A nanobody against a death-on-curing toxin

A phenylalanine on one of the target's helices stood at the center of this site, flanked by a methionine and a mix of acidic and basic side chains. The target was a type II toxin-antitoxin system death-on-curing family toxin from a Candidatus Aenigmatarchaeota archaeon, possibly just one domain of it, and the binder was a nanobody. Every structure and binding effect described here was computed, and none was measured.

The target sequence: MTSHLTFENILELNRVLINQFGDGPAEIKDIGTLEFIIDKASMAKDIYREAAILLYEINTKHPFWGGNKRTAFEAAKIFLRSNNIKIKIDYDEALKFINKMASGKITYQKTLEWIKEIVVK

The starting nanobody: EVQLVESGGGQVETGGSLRLSCQASGSFSSIDALAWFRQRPGKEREFVATIRRSNDKTTYGSSVKGRFTISRDNAKSTVYLQMNSLKPEDTAVYYCYAYLEGGESWGQGTQVTVSS

Predicted starting complex, target first:
Amino acid sequence: MTSHLTFENILELNRVLINQFGDGPAEIKDIGTLEFIIDKASMAKDIYREAAILLYEINTKHPFWGGNKRTAFEAAKIFLRSNNIKIKIDYDEALKFINKMASGKITYQKTLEWIKEIVVK
Amino acid sequence: EVQLVESGGGQVETGGSLRLSCQASGSFSSIDALAWFRQRPGKEREFVATIRRSNDKTTYGSSVKGRFTISRDNAKSTVYLQMNSLKPEDTAVYYCYAYLEGGESWGQGTQVTVSS
């Protein structure tokens, strides 16, 4: 049984991250975009695909005015950990990857591959 | 692989109506959700409407709710966006979007222009 992040979980996560790091206003830009991201995540066939959807979609579809990169990254990490998936992350390399993704240089498929790479076997 | 082709864009006066069509080629049955997004001048692409394949659940952006209706015809592999009570702020390029396992597909977009 998979533990899923809700709309409210992600909204609150963004608020916390904005308050902590000051990456712009702590407001949702497009409620419908976030609703659709959650819907896509709920249709994922496994935990790794769901994490990749959360990371990729939030980071590239920008449901928030600010903090989309941080929210995407933290949402994916929280999702994996809440489903008992252990991860190991080189944060310098993760930042480079996530920045490339936000700029349109990383596909969903490469995001899924990266998620699988950070999982501790 | 799914290719999406939009049609039905054009110019219309405020208060008018348009119906957009998006025909999918390839494996229509593999699509989990169909959606419309739009990009208004100087703005980022934004969500308009979605319809889920499994149960026809629809969701609308707040600025279009009550005025726009998304629907589909599985026999024709087509999704529609009926746009009523159009306003100048609805002027945008409208994109058809398909979500399927492991990916997404975008149409090339169709221009809708609403004049005063």

We number residues straight along each chain, without an antibody scheme. That phenylalanine was Phe36, and the nanobody surrounded it with Ala33, Ala35, Phe37, Phe47, Thr50 and Tyr97. In each round, a script made swaps in the working design, the best nanobody so far, and the variant was compared with it.

Round 1. Tyr97Gly/Tyr99Phe was predicted to bind far worse. In CDR3, Tyr97 had rested against target Phe36 and hydrogen-bonded to Lys40, while Tyr99 lay on target Lys40 and Met43. The variant could not be placed reliably. Glycine removed a whole ring and phenylalanine only a hydroxyl, so I would suspect position 97, though the swaps were not separated.

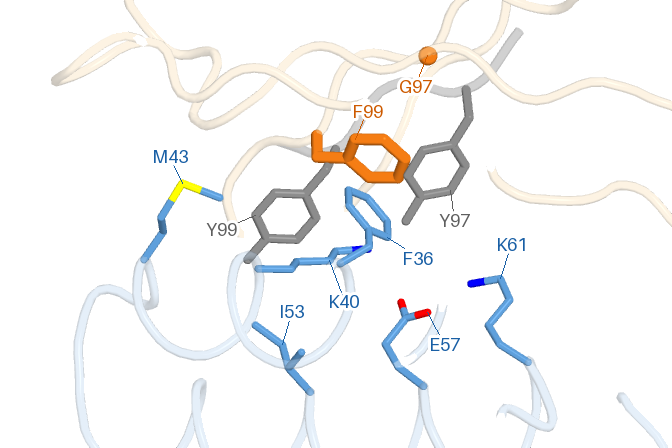
Tyr97Gly and Tyr99Phe, with old side chains in gray and new ones in orange, beside target Phe36, Lys40 and Met43 in blue. These views use one predicted model apiece and draw its polar contacts as dashes; a bond that most other predictions lack is treated as absent in the text.

Round 2. With Arg52Trp/Glu101Trp/Gly102Leu, predicted affinity fell steeply. Arg52, in CDR2, had formed a salt bridge with target Asp39, hydrogen-bonded to Ser42 and leaned on Met43. In CDR3, Glu101 had paired with target Arg49 and touched Lys45, while Gly102 grazed target Tyr108 and Gln109. No convincing complex emerged, plausibly because bulky neutral groups had replaced complementary charges.

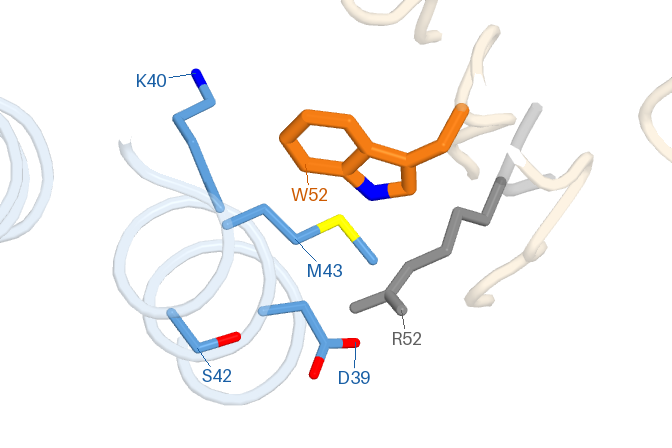
Arg52Trp with target Asp39, Lys40, Ser42 and Met43.

Round 3. Arg52Gln/Tyr97Leu was strongly disfavored by the calculation. Glutamine lacked arginine's charge for target Asp39, and leucine lacked tyrosine's ring for target Phe36 and its hydroxyl for Lys40. Either loss might explain why the binding mode became uncertain.

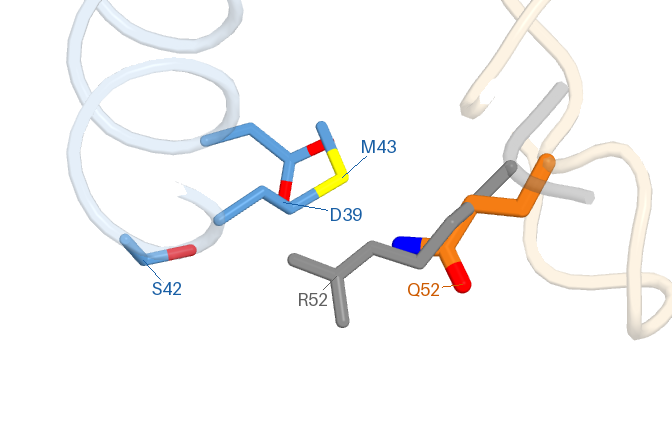
Arg52Gln, overlaid on the earlier pose, with target Asp39, Ser42 and Met43.

Round 4. Asp32Met/Ala35Ile/Gly103Val was predicted to be highly damaging. In CDR1, Asp32 had touched target Met43 and Ala35 had touched target Phe36; Gly103, in CDR3, only brushed target Tyr108. Branched side chains may have crowded places where small ones fitted, but without a dependable model that remained a guess.

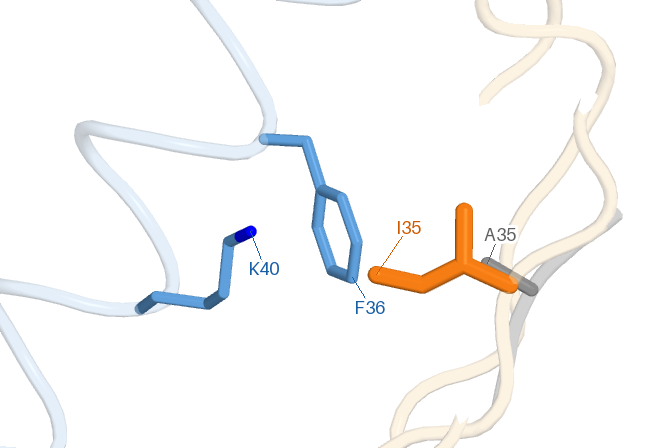
Ala35Ile, overlaid on the earlier pose, with target Phe36 and Lys40.

Round 5. Asp32Leu/Tyr99Leu/Gly102Asp was predicted to bind worse. Leu32 still met target Met43, Leu99 still met target Lys40 and Met43, and Asp102 gained a salt bridge to target Lys45. But the nanobody shifted: its Ser62 and Glu104 found new polar partners, while its Ala33 and Ala35 left target Phe36 and its Glu44 left target Lys29. The new contacts apparently did not make up for the old.

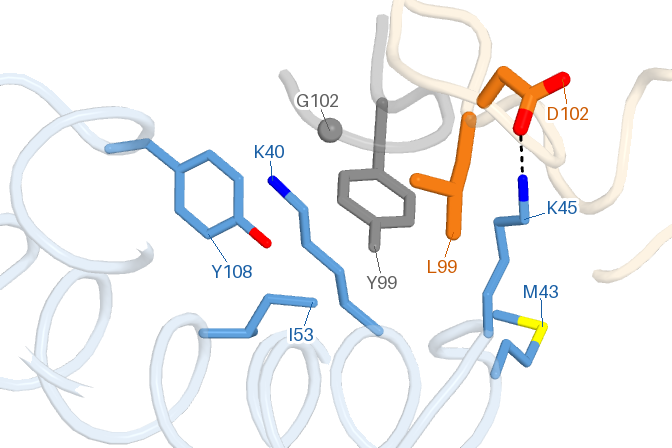
Tyr99Leu and Gly102Asp with target Lys40, Met43 and Lys45.

Round 6. Predicted affinity fell with Ala35Gln/Tyr99Val. The nanobody took a different pose, with Gln35 hydrogen-bonding to target Asp90 and the backbone of Tyr91, and Val99 against target Lys88 and Asp90. A longer polar group beside target Phe36, or a missing ring over Lys40 and Met43, may have made the original site less attractive.

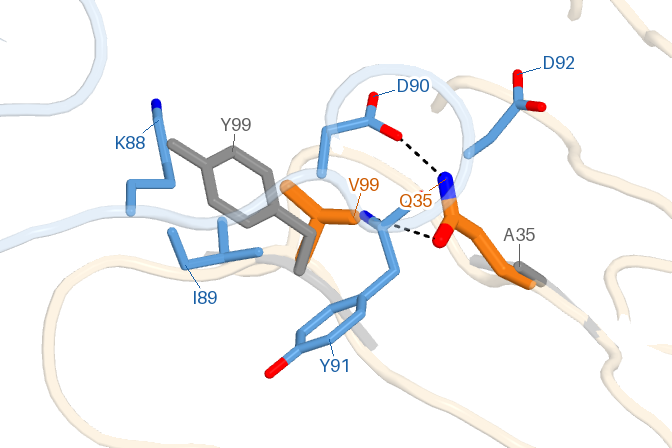
Ala35Gln and Tyr99Val, with the old binder overlaid on the new pose, near target Lys88, Asp90 and Tyr91.

Round 7. The calculation heavily disfavored Ala33Ser/Arg52Thr. Serine added a hydroxyl where CDR1 had touched target Phe36, and threonine had neither arginine's reach nor its charge for target Asp39. No trustworthy pose was found, and the lost salt bridge seemed the likelier cause.

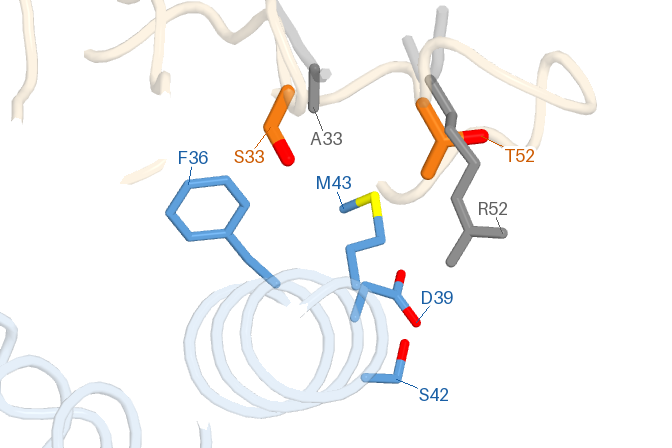
Ala33Ser and Arg52Thr with target Phe36, Asp39, Ser42 and Met43.

Round 8. Tyr97Phe/Glu101Tyr/Gly102Met was predicted to bind much worse. Phe97 kept a ring but lacked the hydroxyl that had bonded to target Lys40, and the other swaps left the CDR3 tip bulkier, with no acid for target Arg49. The complex was too uncertain to tell which mattered more.

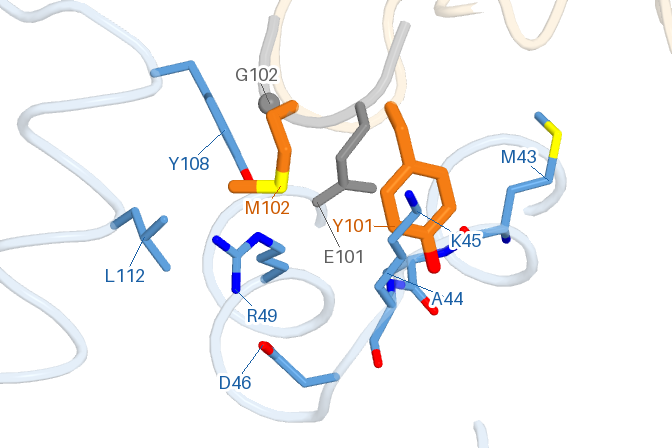
Glu101Tyr and Gly102Met, overlaid on the earlier pose, with target Lys45, Arg49 and Tyr108.

Round 9. Asp32Asn/Tyr99Phe/Glu101Gly was disfavored by the calculation. Asn32 stayed on target Met43, Phe99 extended its packing to target Ala44 and Ile53, and Gly101 made a backbone hydrogen bond with target Lys45. Binder Glu104 also paired with target Lys40. Against that, the salt bridge to target Arg49 disappeared, binder Ala33 left target Phe36, and binder Glu44 lost target Lys29 and His62. Those losses perhaps outweighed the broader packing.

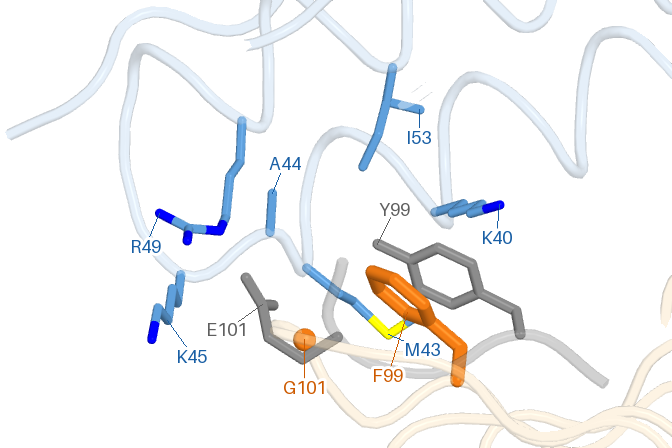
Tyr99Phe and Glu101Gly with target Lys40, Met43, Ala44, Lys45, Arg49 and Ile53.

Round 10. Thr50His/Arg52Lys was predicted to be damaging. In CDR2, His50 kept threonine's contact with target Phe36 and added Asp39, but Lys52 hardly reached that aspartate and gave up target Ser42 and Met43. Binder Ala33 and Ala35 also came off target Phe36. Positive charge alone seemed insufficient at 52, although the larger histidine might have interfered.

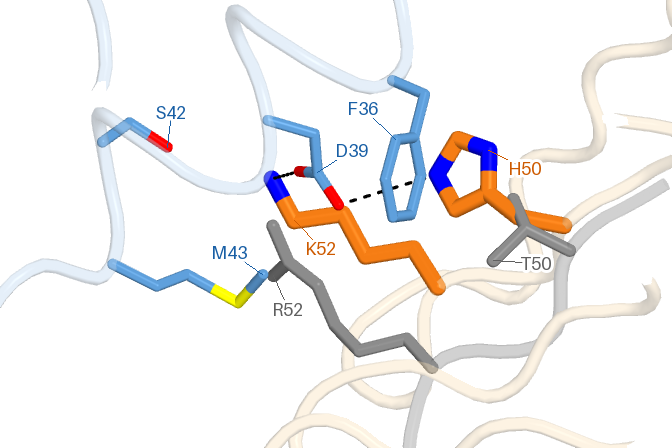
Thr50His and Arg52Lys with target Phe36, Asp39, Ser42 and Met43.

Round 11. Asp32Leu/Gly103Ser was predicted to be advantageous and became the working design. Leu32 touched target Met43 only lightly, and Ser103 skimmed target Tyr108 just as glycine had. These contacts did not explain the gain. Leucine is a reasonable neighbor for methionine, but the same swap had been part of round 5, so its own contribution stayed unclear.

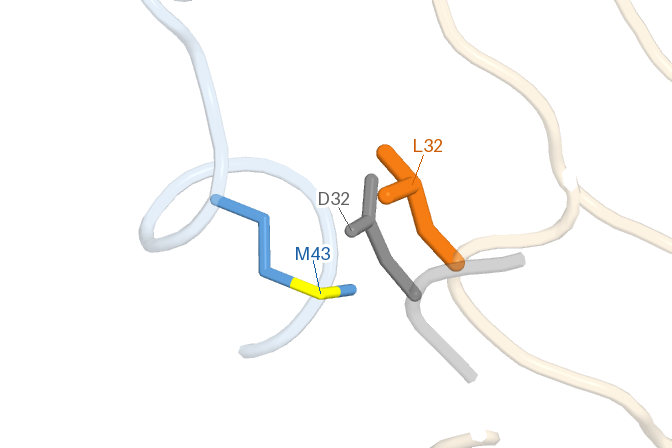
Asp32Leu beside target Met43.

Round 12. Tyr99Pro/Glu101Asp lowered predicted affinity sharply. Proline removed the ring lying on target Lys40 and Met43 and restricted the CDR3 backbone, while aspartate offered target Arg49 the same charge on a shorter arm. Either might have unsettled the loop, and no reliable pose resulted.

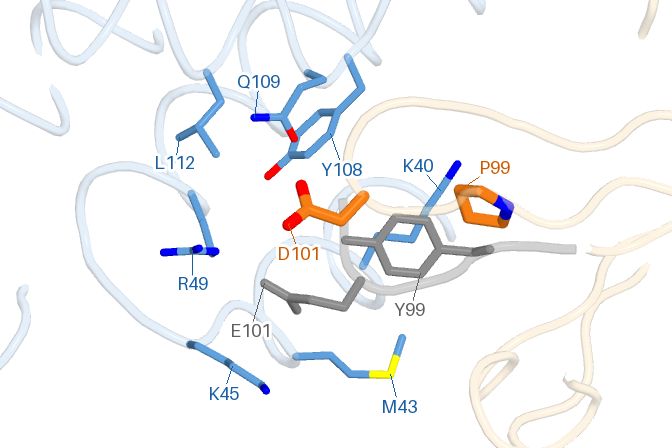
Tyr99Pro and Glu101Asp, overlaid on the earlier pose, with target Lys40, Met43, Lys45 and Arg49.

Round 13. Tyr99Asn/Gly102Tyr was predicted to bind far worse. Asparagine offered little nonpolar surface to target Lys40 and Met43, and tyrosine put a large ring where glycine had scarcely met target Tyr108 and Gln109. Lost packing or crowding could explain why the model failed to settle.

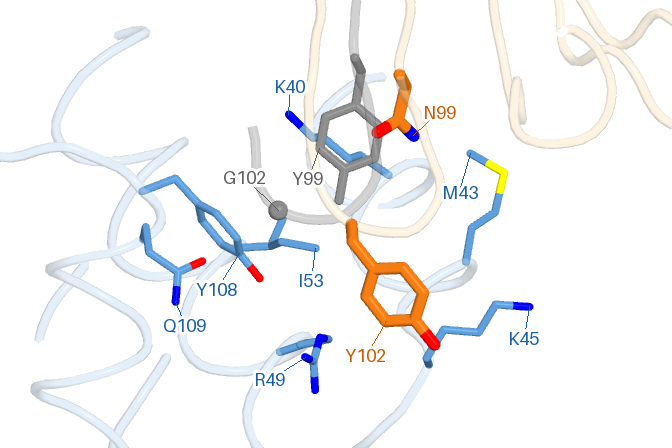
Tyr99Asn and Gly102Tyr with target Lys40, Met43, Tyr108 and Gln109.

Round 14. The calculation strongly disfavored Thr50Asp/Glu101Arg. Aspartate brought a charge to a position that had packed against target Phe36, and arginine reversed the charge facing target Lys45 and Arg49. No credible complex was modelled, but the cost of burying an acid and repulsion between bases were both plausible reasons.

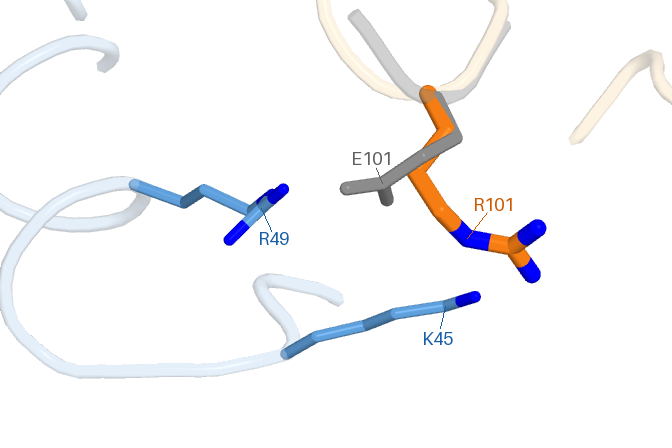
Glu101Arg, overlaid on the earlier pose, with target Lys45 and Arg49.

Round 15. Leu32Ile/Tyr97Arg was predicted to be severely damaging. Isoleucine was a modest change at a glancing contact with target Met43. Arginine took away the ring on target Phe36 and put a positive charge where tyrosine had bonded to target Lys40. That seemed the likelier problem, though no firm pose could confirm it.

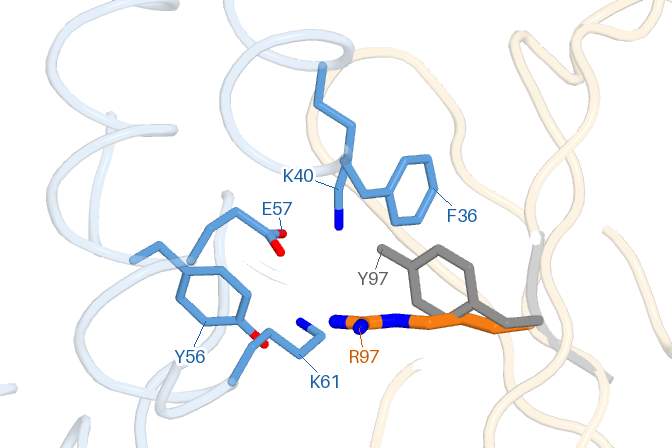
Tyr97Arg, overlaid on the earlier pose, with target Phe36, Lys40 and Lys61.

Round 16. Predicted affinity dropped a long way with Leu32Ile/Arg52Phe. Both positions had bordered target Met43, but phenylalanine could not reproduce arginine's polar bonds to target Asp39 and Ser42. The placement was again doubtful. Since isoleucine came along both here and in round 15, it could not be cleared either.

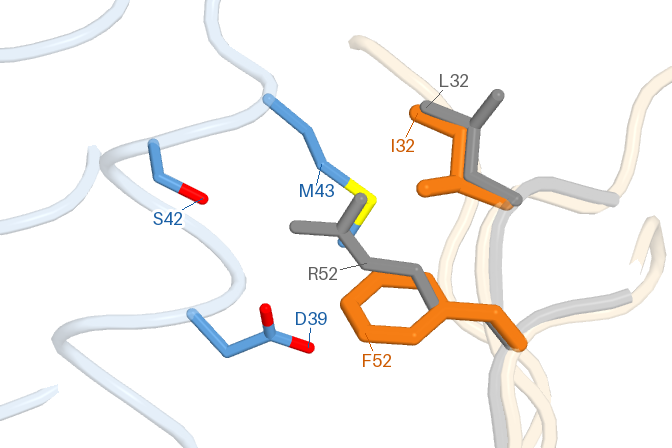
Leu32Ile and Arg52Phe, overlaid on the earlier pose, with target Asp39, Ser42 and Met43.

Round 17. Ala33Met/Asn55Asp/Gly102Asp was predicted to bind better and became the working design. Where alanine had reached only target Phe36, Met33 also covered Asp39, Lys40 and Met43. Asp102 formed salt bridges with target Lys45 and Arg49, while position 55, in CDR2, made no lasting contact before or after. Binder Tyr99 and Glu104 gained polar bonds to target Lys40, although binder Ala35 lost target Phe36, Glu44 lost Lys29, and Arg52 lost Ser42. Fuller packing and matched charges probably helped, but no swap was isolated.

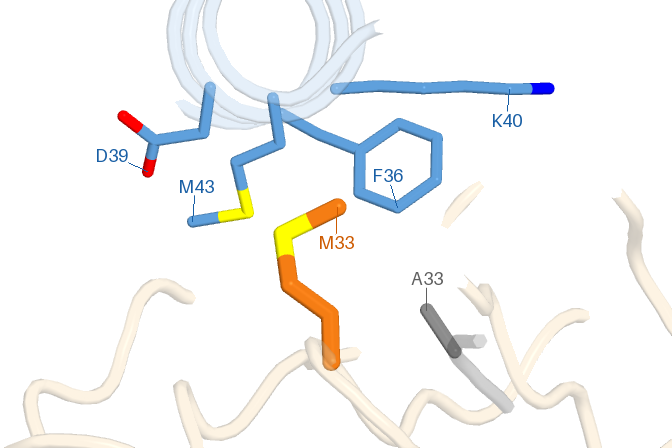
Ala33Met with target Phe36, Asp39, Lys40 and Met43.

That variant was the best overall, carrying Asp32Leu/Ala33Met/Asn55Asp/Gly102Asp/Gly103Ser. Its interface was modelled with confidence, and it was predicted to bind far better than the starting nanobody.

The final sequence: EVQLVESGGGQVETGGSLRLSCQASGSFSSILMLAWFRQRPGKEREFVATIRRSDDKTTYGSSVKGRFTISRDNAKSTVYLQMNSLKPEDTAVYYCYAYLEDSESWGQGTQVTVSS

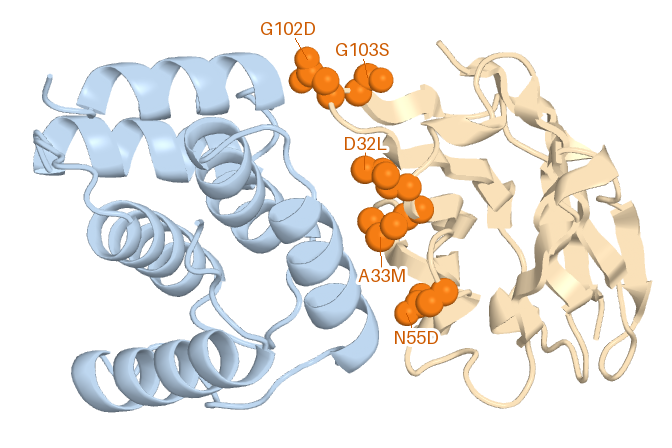
The final complex, with the target in pale blue, the binder in pale orange and side chains that differ from the start as orange spheres.

So what did this target want? Because swaps always came in groups, these preferences were inferences. The predictions favored a largely nonpolar cradle for target Phe36, built from binder Met33, Phe37, Phe47, Thr50 and Tyr97, with Leu32 beside target Met43. They favored tyrosines at binder positions 97 and 99, combining packing with hydrogen bonds to target Lys40, and arginine at 52, reaching target Asp39. Every variant that replaced one of those three was predicted to bind worse.

Around that core, the predictions favored acids on CDR3, with Asp102 facing target Lys45 and Arg49 and Glu104 facing target Lys40. Binder Glu101 was also retained, though it made no steady contact in the final model. The calculations disfavored variants with larger side chains at binder positions 35 or 50, bulky neutral residues at 101 or 102, or arginine at 97 or 101, facing the target's own positive charges.